# A Nanobody on the Helices of a Peroxiredoxin-Family Protein

A cysteine lies in one helix of this site, with leucines and glutamines for neighbors, while a second helix brings a cluster of acids. The target is a peroxiredoxin family protein from Psychromonas, perhaps only one domain of it. The binder is a nanobody of 116 residues. Structures and outcomes alike are a prediction model's reading of the interface, not laboratory findings, so whether any design really binds is unknown.

Target sequence: MMIKYINADHLQDLMEAKKTCILNIVAAWCTDCTEQAKNVHSFAHSFTEKGISVFQINVQDEKNLFISPLHQQLTCLFGGHGFPRTILIKQGKIVDADNIEVISKKQLAQLADKFKKQLNLD

Starting nanobody: QVQLQESGGGLVQPGGSLRLSCAASGDDFKGMLVGWYRQSPGKQRELVATIFGPIPAYHVYSVKGRFTISRENAKNAWYLQMNSLKPEDTGVYYCHAYRRGMEESWGQGTQVTVSS

Predicted complex (target, then binder):
């Protein structure tokens, strides 16, 4: 409920509409992504309460194999290799895409504080 | 029916330049995700460059600084300017486009040969 799982079509719609949101790019084979999943809902909850949606997209089912050319292109455009990657999008522009392997509850809380400052939220 | 047509390939000496063009028909790809792939002999097709809306264009490391993808929405076209060409750039270059609700579209390919 607090994290909306999306596909590539929905991501294209969000960017075209110049939305402000958080995107978490993951790979189904990635153990760090599985560990992050245990903690990411509380991260998402704090943004959803402020009207900022948190989306997640899976780009690889098997290691080093993108689901499609489209998934590869989106991964590359939104910061490149490294999963999980947590990205701040503001008005359809990538503002912060350098958050790789932010996994623990503490690390995600620190990231939430960082993003809230970048979005001017209290 | 969506059709993509590449042009601009050919034979060129190392250090030379080529400009590939992709013309799209049958639909409008303004602001959509588009790109270029290539296939070298004996290898799988690989991404070269891609562009999507206002997001800065992406170029793979091996071509960054030498190749530039661009798009011209008014002509429903995108381009690959290829400078400082090397023999390892030899291959068939494909334009690629994706539009929501449709299968990915590919061109037929244009040969680029870089040889001394």
């Amino acid at each position: 409920m607090m994290i909306k799982y999306i596909n590539a079509d929905h991501l294209q719609d969000l960017m075209e509409a110049k939305k402000t949101c958080i995107l978490n790019i993951v790979a189904a084979w990635c153990t760090d992504c599985t560990e992050q999943a245990k903690n990411v809902h509380s991260f998402a909850h704090s943004f959803t309460e402020k009207g900022i949606s948190v989306f997640q997209i899976n780009v690889q089912d098997e290691k080093n194999l993108f689901i499609s050319p489209l998934h590869q292109q989106l991964t590359c455009l939104f910061g490149g290799h490294g999963f999980p990657r947590t990205i701040l999008i503001k008005q359809g522009k990538i503002v912060d895409a350098d958050n790789i392997e932010v996994i623990s509850k503490k690390q995600l809380a620190q990231l939430a504080d960082k993003f809230k400052k970048q979005l001017n939220l209290d | 029916q969506v059709q993509l047509q590449e042009s601009g390939g050919g034979l060129v000496q190392p250090g030379g330049s080529l400009r590939l063009s992709c013309a799209a028909s049958g639909d409008d790809f303004k602001g959509m995700l588009v790109g270029w792939y290539r296939q070298s002999p004996g290898k799988q097709r690989e991404l070269v460059a891609t562009i999507f809306g206002p997001i800065p264009a992406y170029h793979v490391y091996s071509v960054k600084g030498r190749f530039t993808i661009s798009r011209e929405n008014a002509k429903n076209a995108w381009y690959l300017q290829m400078n400082s060409l090397k023999p390892e750039d030899t291959g068939v270059y494909y334009c690629h486009a994706y539009r929501r609700g449709m299968e990915e579209s590919w061109g037929q390919g244009t040969q680029v040969t870089v040889s001394s």

The cysteine is Cys76, on a helical stretch with Leu70, Gln73, Leu74 and Leu77. The acids are Asp9, Asp13 and Glu16, on a helix that also carries Gln12 and Met15. In the starting model, the binder's CDR1 and CDR2 lie mostly over the nonpolar residues, and its CDR3 reaches Asp9, Asp13 and the loop at Ser68. Each trial changes the working design, the best found so far.

## The nonpolar patch under CDR1 and CDR2

Problem, trial 1. True or false: the L33V + I55G variant, changed in CDR1 and CDR2, is predicted to bind the target less tightly than the working design does.

Solution. True; it is predicted to bind far less tightly, and the working design stands. Leu33 had touched target Leu70, Gln73, Leu74 and Leu77; Val33 keeps only Leu70. Ile55 had nestled against Met15, Leu77, Phe78 and Ile94; Gly55 holds none of them. Binder Glu104 also loses its hydrogen bond to Ser68. Glycine has no side chain to cover a nonpolar patch, a likely part of the loss, but the pair can't be separated here.

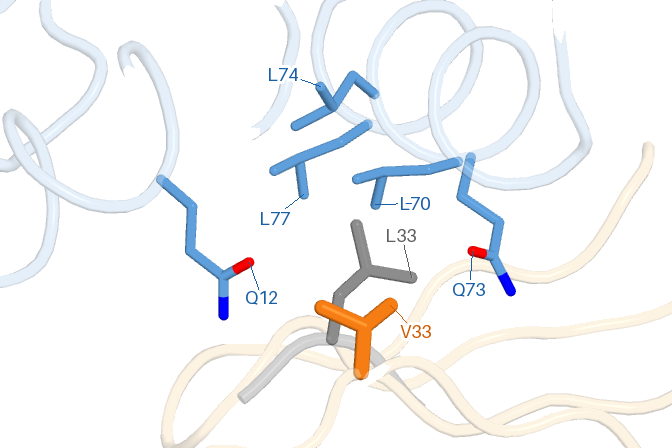
L33V in close-up, with the old side chain gray, the new one orange, and target residues including Leu70, Gln73 and Leu77 blue. In every panel, a dashed line is a polar contact in that particular model; some don't hold up in repeat predictions, and the text doesn't count them.

Problem, trial 2. Explain what F52L + E104L, one substitution in CDR2 and one in CDR3, does to the predicted binding.

Solution. It leaves predicted binding about unchanged, so neither substitution is carried forward. Phe52 had rested on Gln12, Met15, Leu74 and Leu77; Leu52 keeps only faint contact with three of them, missing Met15. Glu104 had hydrogen-bonded to Ser68 and to the backbone of Leu70 while lying against Pro69; Leu104 has no steady contact. The contacts alone would suggest a loss, and they don't explain why none is predicted.

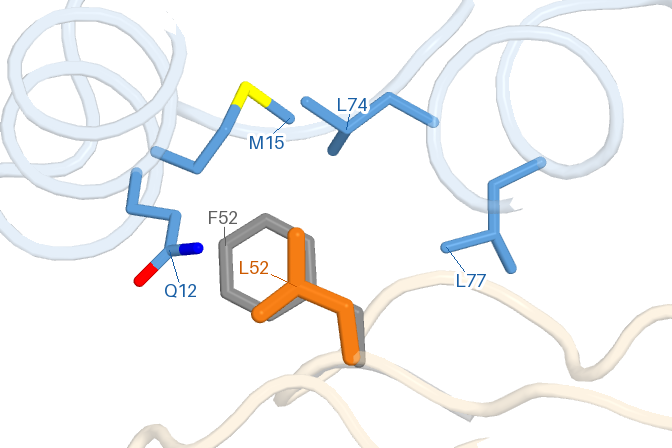
F52L in close-up, with target residues Gln12, Met15, Leu74 and Leu77.

Problem, trial 3. Is the T50R variant, altered in CDR2, worth pursuing for binding?

Solution. No, it is predicted to bind far worse, and Thr50 stays. Thr50 had hydrogen-bonded to Gln73 and touched Leu77. The model can't place Arg50 with confidence, so its new contacts are unknown. A plausible reason is size: a long, charged arginine may not fit where a small threonine sat.

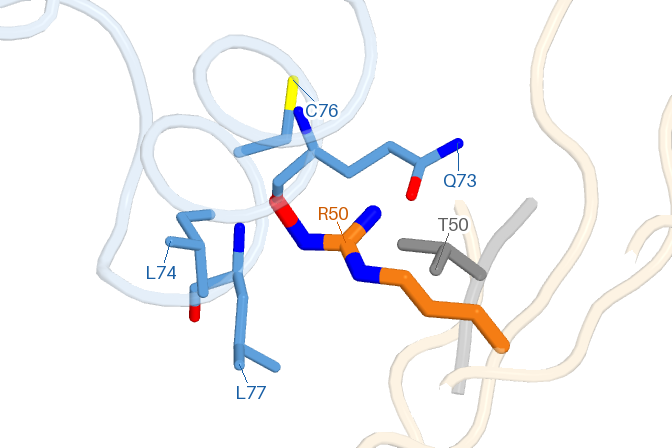
T50R in close-up, near target residues Gln73, Leu74, Cys76 and Leu77.

Problem, trial 4. Indicate whether A57I, also in CDR2, raises, lowers, or preserves predicted binding to the target.

Solution. Lowers it, by a large margin; Ala57 is kept. Ala57 had no steady contact with the target, so no specific interaction is given up. Ile57 has no reliable modelled position either. Its extra bulk may disturb the surroundings, but that is only an inference.

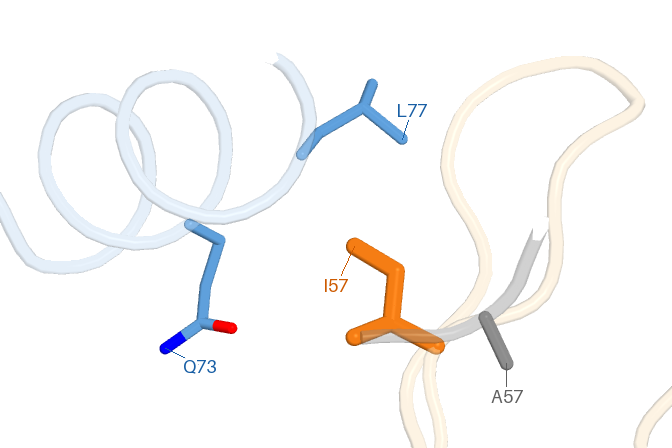
A57I in close-up, with target residues Gln73 and Leu77.

## The CDR3 arm and the cysteine

Problem, trial 5. True or false: the Y98I + R100K variant, changed twice in CDR3, is predicted to bind less tightly than the working design does.

Solution. True; it is predicted to bind far less tightly, and neither substitution is kept. Tyr98 had hydrogen-bonded to Asp9 and touched Leu70; Ile98 sits on Pro69 and Leu70 instead. Lys100 keeps the salt bridge Arg100 made with Asp13, though contact with Asp9 goes. Elsewhere, the binder's Tyr37, Phe52 and Glu104 each lose a contact. Isoleucine's side chain can't hydrogen-bond, which may matter, but the trial doesn't isolate it.

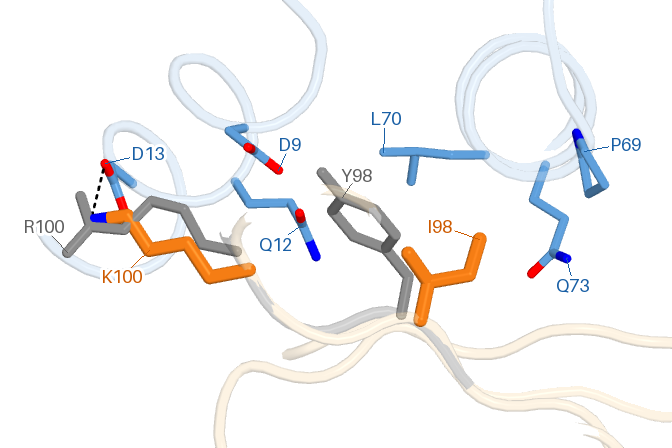
Y98I and R100K in close-up, with target residues including Asp9, Asp13, Pro69 and Leu70.

Problem, trial 6. Explain what Y58K + Y98F, in CDR2 and CDR3, does to the predicted binding.

Solution. It impairs predicted binding severely, and the working design is unchanged. Tyr58 had touched Cys76; Lys58 touches Cys76 and Leu77. Phe98 keeps Leu70 but loses Asp9, both the hydrogen bond and the packing. Glu104 again loses Ser68. Phenylalanine lacks tyrosine's hydroxyl, which would account for the lost hydrogen bond, though the blame can't be divided between the two substitutions.

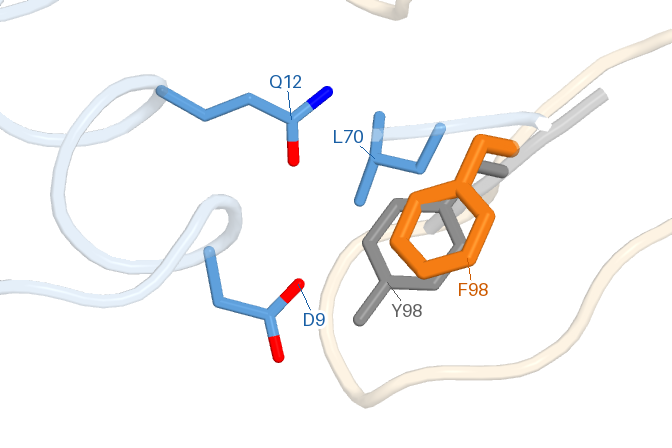
Y98F in close-up, with target residues Asp9, Gln12 and Leu70.

Problem, trial 7. Is the Y58R variant, a single CDR2 substitution, worth pursuing for binding?

Solution. No, it is predicted to bind far worse, so Tyr58 remains. Yet Arg58 makes more contacts than Tyr58 did: it keeps Cys76, adds Leu77, and hydrogen-bonds to Leu77's backbone. Thr50 gains Cys76 as well, while Phe52 loses Leu74 and Glu104 loses Ser68. Those losses look too small to explain the result. Perhaps a positive charge suits this largely nonpolar spot poorly.

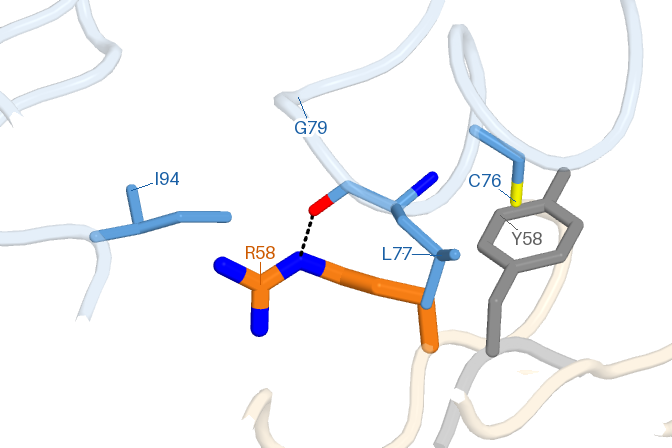
Y58R in close-up, with target residues Cys76, Leu77, Gly79 and Ile94.

Problem, trial 8. Indicate whether Y58L + Y98R, in CDR2 and CDR3, raises, lowers, or preserves predicted binding.

Solution. Lowers it, again by a large margin, and neither substitution is adopted. Leu58 covers both Cys76 and Leu77, where Tyr58 had only Cys76. Arg98 trades Tyr98's hydrogen bond to Asp9 for a salt bridge with it, and keeps Leu70. On contacts alone this looks like a fair exchange. Both substitutions remove an aromatic ring, which may be the cost, but the contacts don't show it.

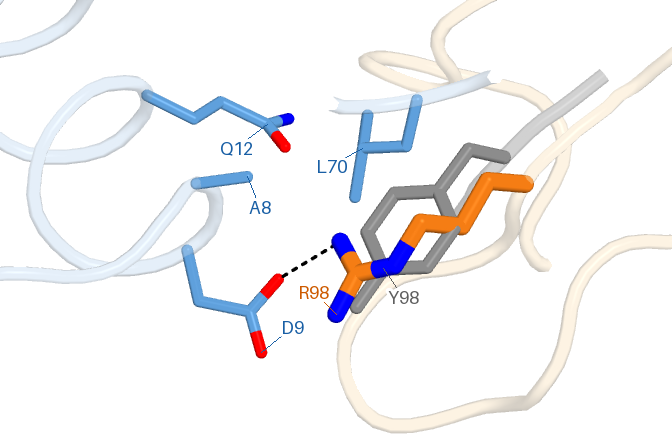
Y98R in close-up, with target residues Ala8, Asp9, Gln12 and Leu70.

Problem, trial 9. True or false: the R99E variant, reversing a charge in CDR3, is predicted to bind less tightly than the working design does.

Solution. False; it is predicted to bind more tightly, and R99E joins the working design. Neither Arg99 nor Glu99 has steady contact with the target. The gains lie elsewhere: Lys30 hydrogen-bonds through its backbone to Gln12, Met32 reaches Glu16, and Glu104 touches Leu70. The effect is therefore probably indirect, and the contacts don't say how it arises.

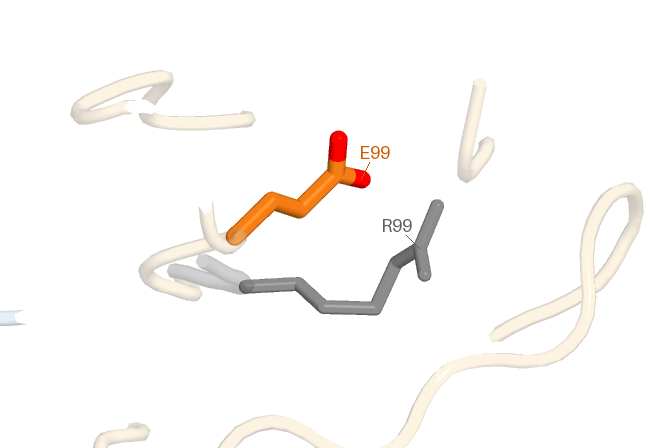
R99E in close-up, where no target residue is close enough to be drawn.

## CDR1 and the acidic helix

Problem, trial 10. Explain what L33A + Y58W, in CDR1 and CDR2, does to the predicted binding.

Solution. It leaves predicted binding about unchanged, and neither substitution is carried forward. Leu33 had covered Leu70, Gln73 and Leu74; the smaller Ala33 has only marginal contact with the first two. Trp58 holds Cys76 and Leu77, just as Tyr58 now does. Lys30, Tyr37 and Phe52 each lose a contact. Tryptophan preserves an aromatic ring over Cys76, which may help offset the losses.

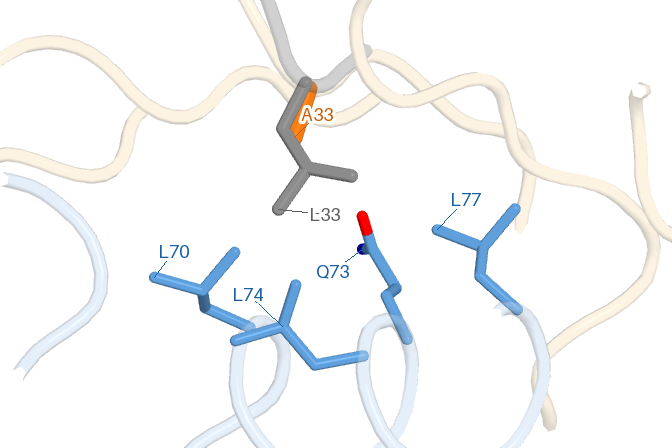
L33A in close-up, with target residues Leu70, Gln73, Leu74 and Leu77.

Problem, trial 11. Is the M32R + P54N variant, changed in CDR1 and CDR2, worth pursuing for binding?

Solution. Yes, it is predicted to bind better, and both substitutions enter the working design. Met32 had lain against Gln12 and Glu16. Arg32 keeps Gln12 and forms salt bridges with Asp9, Asp13 and Glu16. Residue 54 matters little by contact: Pro54 grazed Gly92, and Asn54 grazes Lys18. Some contacts are lost, including Lys30's with Gln12. Positive charge facing three acids is the likeliest reason for the gain, though the pair was not split.

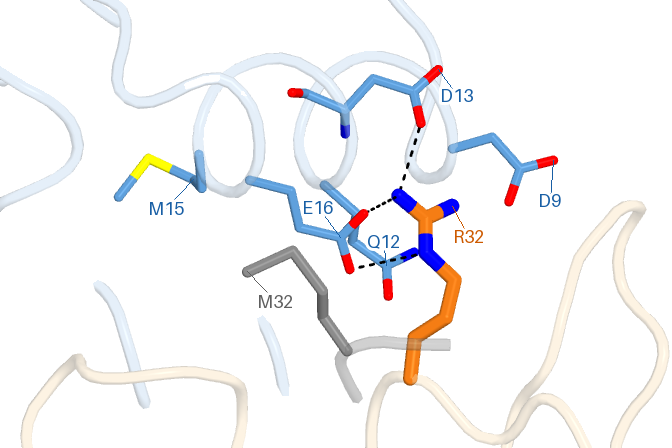
M32R in close-up, with target residues including Asp9, Asp13 and Glu16.

## Phe52 and its surroundings

Problem, trial 12. Indicate whether F52N + R100K, in CDR2 and CDR3, raises, lowers, or preserves predicted binding.

Solution. Lowers it, by a large margin; the working design stays put. Phe52 had covered Gln12, Met15 and Glu16; Asn52 has just a hydrogen bond to Gln12. Arg100's salt bridge with Asp13 fades to slight contact from Lys100. Tyr37, Leu47 and Thr50 also lose contacts, while Met102 gains Asp9. Both altered sites weaken, so this trial alone can't say which matters more.

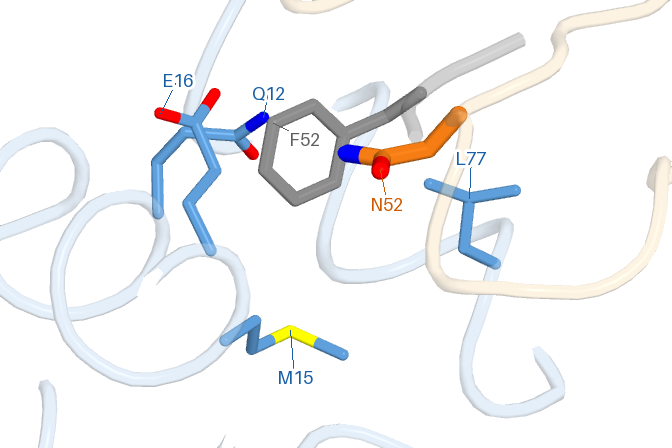
F52N in close-up, with target residues Gln12, Met15, Glu16 and Leu77.

Problem, trial 13. True or false: the L33V + R100K variant, in CDR1 and CDR3, is predicted to bind less tightly than the working design does.

Solution. False; predicted binding is roughly equal, so the working design is retained. Val33 gives up Leu74 and Leu77 but keeps Leu70 and Gln73 and adds Gln12. Lys100 maintains the salt bridge with Asp13, as expected of a residue with arginine's positive charge. Tyr37 loses a hydrogen bond to Gln73.

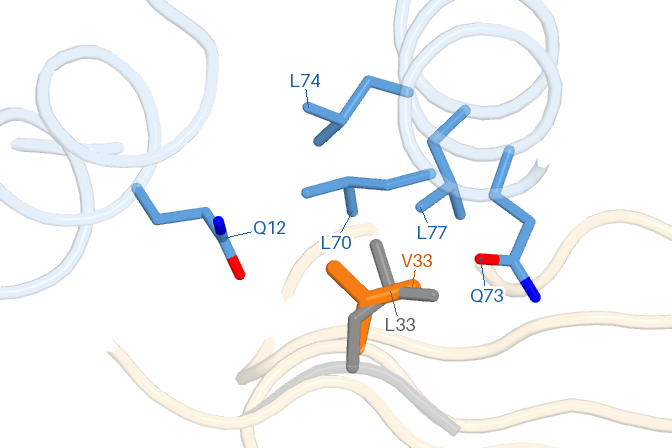
L33V in close-up, with target residues including Gln12, Leu70, Gln73 and Leu77.

Problem, trial 14. Explain what G53I + E104D, in CDR2 and CDR3, does to the predicted binding.

Solution. It leaves predicted binding about unchanged, and neither substitution is kept. Gly53 had no steady contact; Ile53 reaches Glu16, but neighboring Phe52 lets go of that same residue. Asp104 stays against Pro69, as Glu104 did. One contact replacing another may be why little changes.

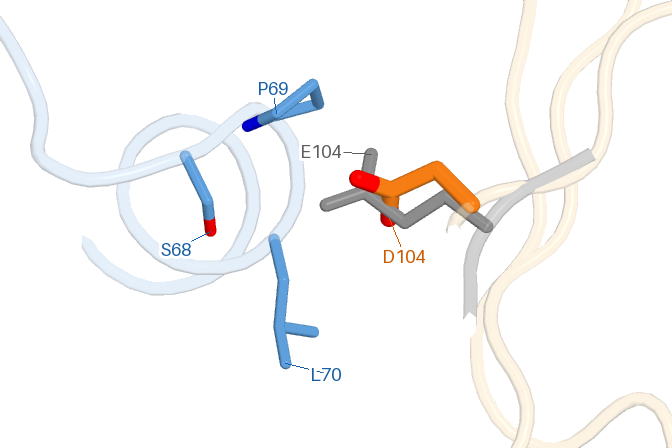
E104D in close-up, with target residues Ser68, Pro69 and Leu70.

Problem, trial 15. Is the F52N variant, now without any partner, worth pursuing for binding?

Solution. No, it is predicted to bind far worse, and Phe52 stays. Asn52 again swaps contact with Gln12, Met15 and Glu16 for a hydrogen bond to Gln12. Leu33 loses Leu74 and Leu77, and Tyr37 loses a hydrogen bond to Gln72; Arg32's new hydrogen bond to the backbone of Asp9 doesn't make up for it. Small, polar asparagine probably can't replace phenylalanine's nonpolar bulk. This substitution is enough by itself for a large predicted loss, which trial 12 could not show.

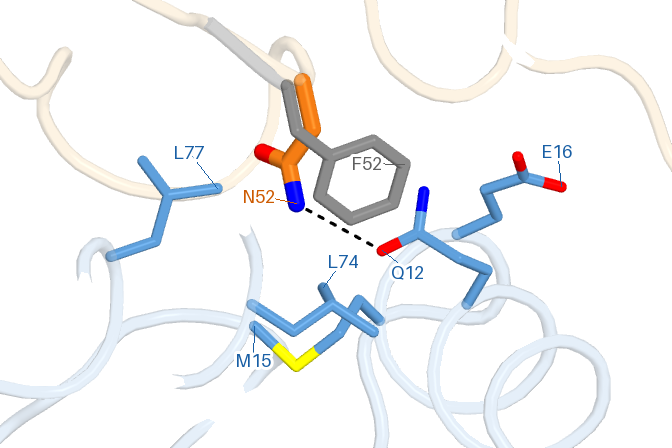
F52N in close-up, with target residues including Gln12, Met15, Glu16 and Leu77.

Problem, trial 16. Indicate whether A57I, tried now in the improved working design, raises, lowers, or preserves predicted binding.

Solution. Lowers it, by a large margin, as in trial 4. Ala57 has only slight contact with Leu77, and Ile57 again can't be placed confidently. Added bulk remains the plausible reason, and Ala57 is kept.

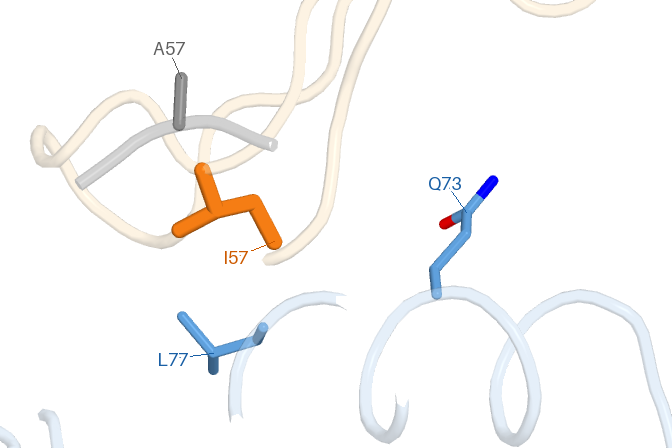
A57I in close-up, with target residues Gln73 and Leu77.

## CDR1 meets CDR3

Problem, trial 17. True or false: the L33V + H96N variant, in CDR1 and CDR3, is predicted to bind less tightly than the working design does.

Solution. False; it is predicted to bind more tightly, and both substitutions are carried forward. Val33 loses Leu77 but keeps Leu70, Gln73 and Leu74, and adds Gln12, including a hydrogen bond from its own backbone. Asn96 preserves His96's hydrogen bond to Gln73, as another polar side chain can. Tyr98 exchanges its hydrogen bond to Asp9 for one to the backbone of Leu70 and also meets Pro69. The new contacts plausibly help, but credit can't be divided.

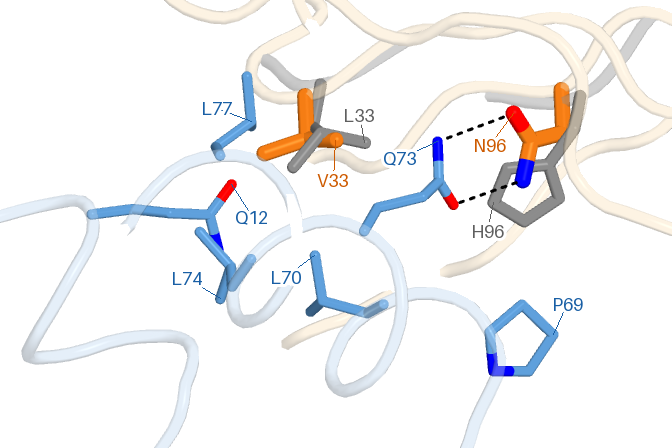
L33V and H96N in close-up, with target residues including Gln12, Leu70, Gln73 and Leu74.

Problem, trial 18. Explain what R32F + I55G, in CDR1 and CDR2, does to the predicted binding.

Solution. It impairs predicted binding severely, and neither substitution is adopted. Phe32 keeps Gln12 and gains Leu70, but all three of Arg32's salt bridges vanish. Gly55 loses Met15, Leu77, Phe78 and Ile94. Phe52 picks up Leu74, Leu77 and Phe78, without rescuing the design, and Val33 loses Gln12. Phenylalanine has no charge to offer the acids, a likely contributor alongside the emptied position 55.

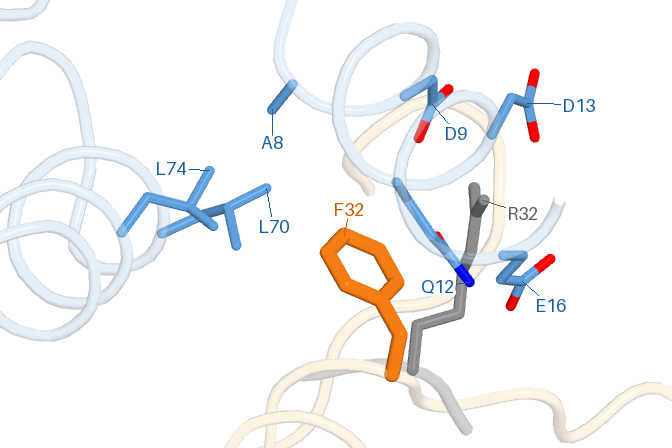
R32F in close-up, with target residues including Asp9, Gln12, Asp13 and Glu16.

## The assembled interface

The best design is the one reached in trial 17, carrying M32R, L33V, P54N, H96N and R99E. It is predicted to bind far better than the starting nanobody, with a confidently modelled interface.

Final nanobody: QVQLQESGGGLVQPGGSLRLSCAASGDDFKGRVVGWYRQSPGKQRELVATIFGNIPAYHVYSVKGRFTISRENAKNAWYLQMNSLKPEDTGVYYCNAYERGMEESWGQGTQVTVSS

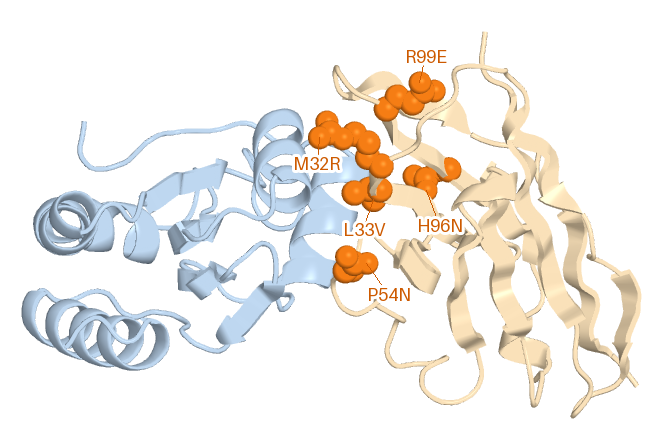
The whole final complex, with the target pale blue, the binder pale orange, and the side chains that differ from the start shown as orange spheres.

## What this target wants from a binder

The predictions favor positive charge toward Asp9, Asp13 and Glu16. Arg32 meets all three in the final model, and Arg100 meets Asp13 and Glu16. Lysine at 100 appears tolerable in one pairing, while its two poor showings came with other substitutions.

Over the nonpolar patch, they favor a bulky nonpolar side chain at 52, where asparagine alone is costly, and isoleucine at 55, where glycine failed both times in company. Valine at 33 can serve, depending on its partners.

Near Cys76, an aromatic residue at 58 looks safest: tryptophan held level in a pair, arginine alone did badly, and lysine and leucine fared poorly in pairs. Tyrosine at 98 is favored, since isoleucine, phenylalanine and arginine all accompanied large losses, though never alone. A polar residue at 96 can hold Gln73.

Positions 50 and 57 call for small side chains; arginine at 50 and isoleucine at 57 are the substitutions to avoid. Position 104 seems forgiving, though it was tested only in pairs. Finally, R99E is a reminder that a residue without steady target contact can still shift the prediction, and that added contacts don't guarantee a better one.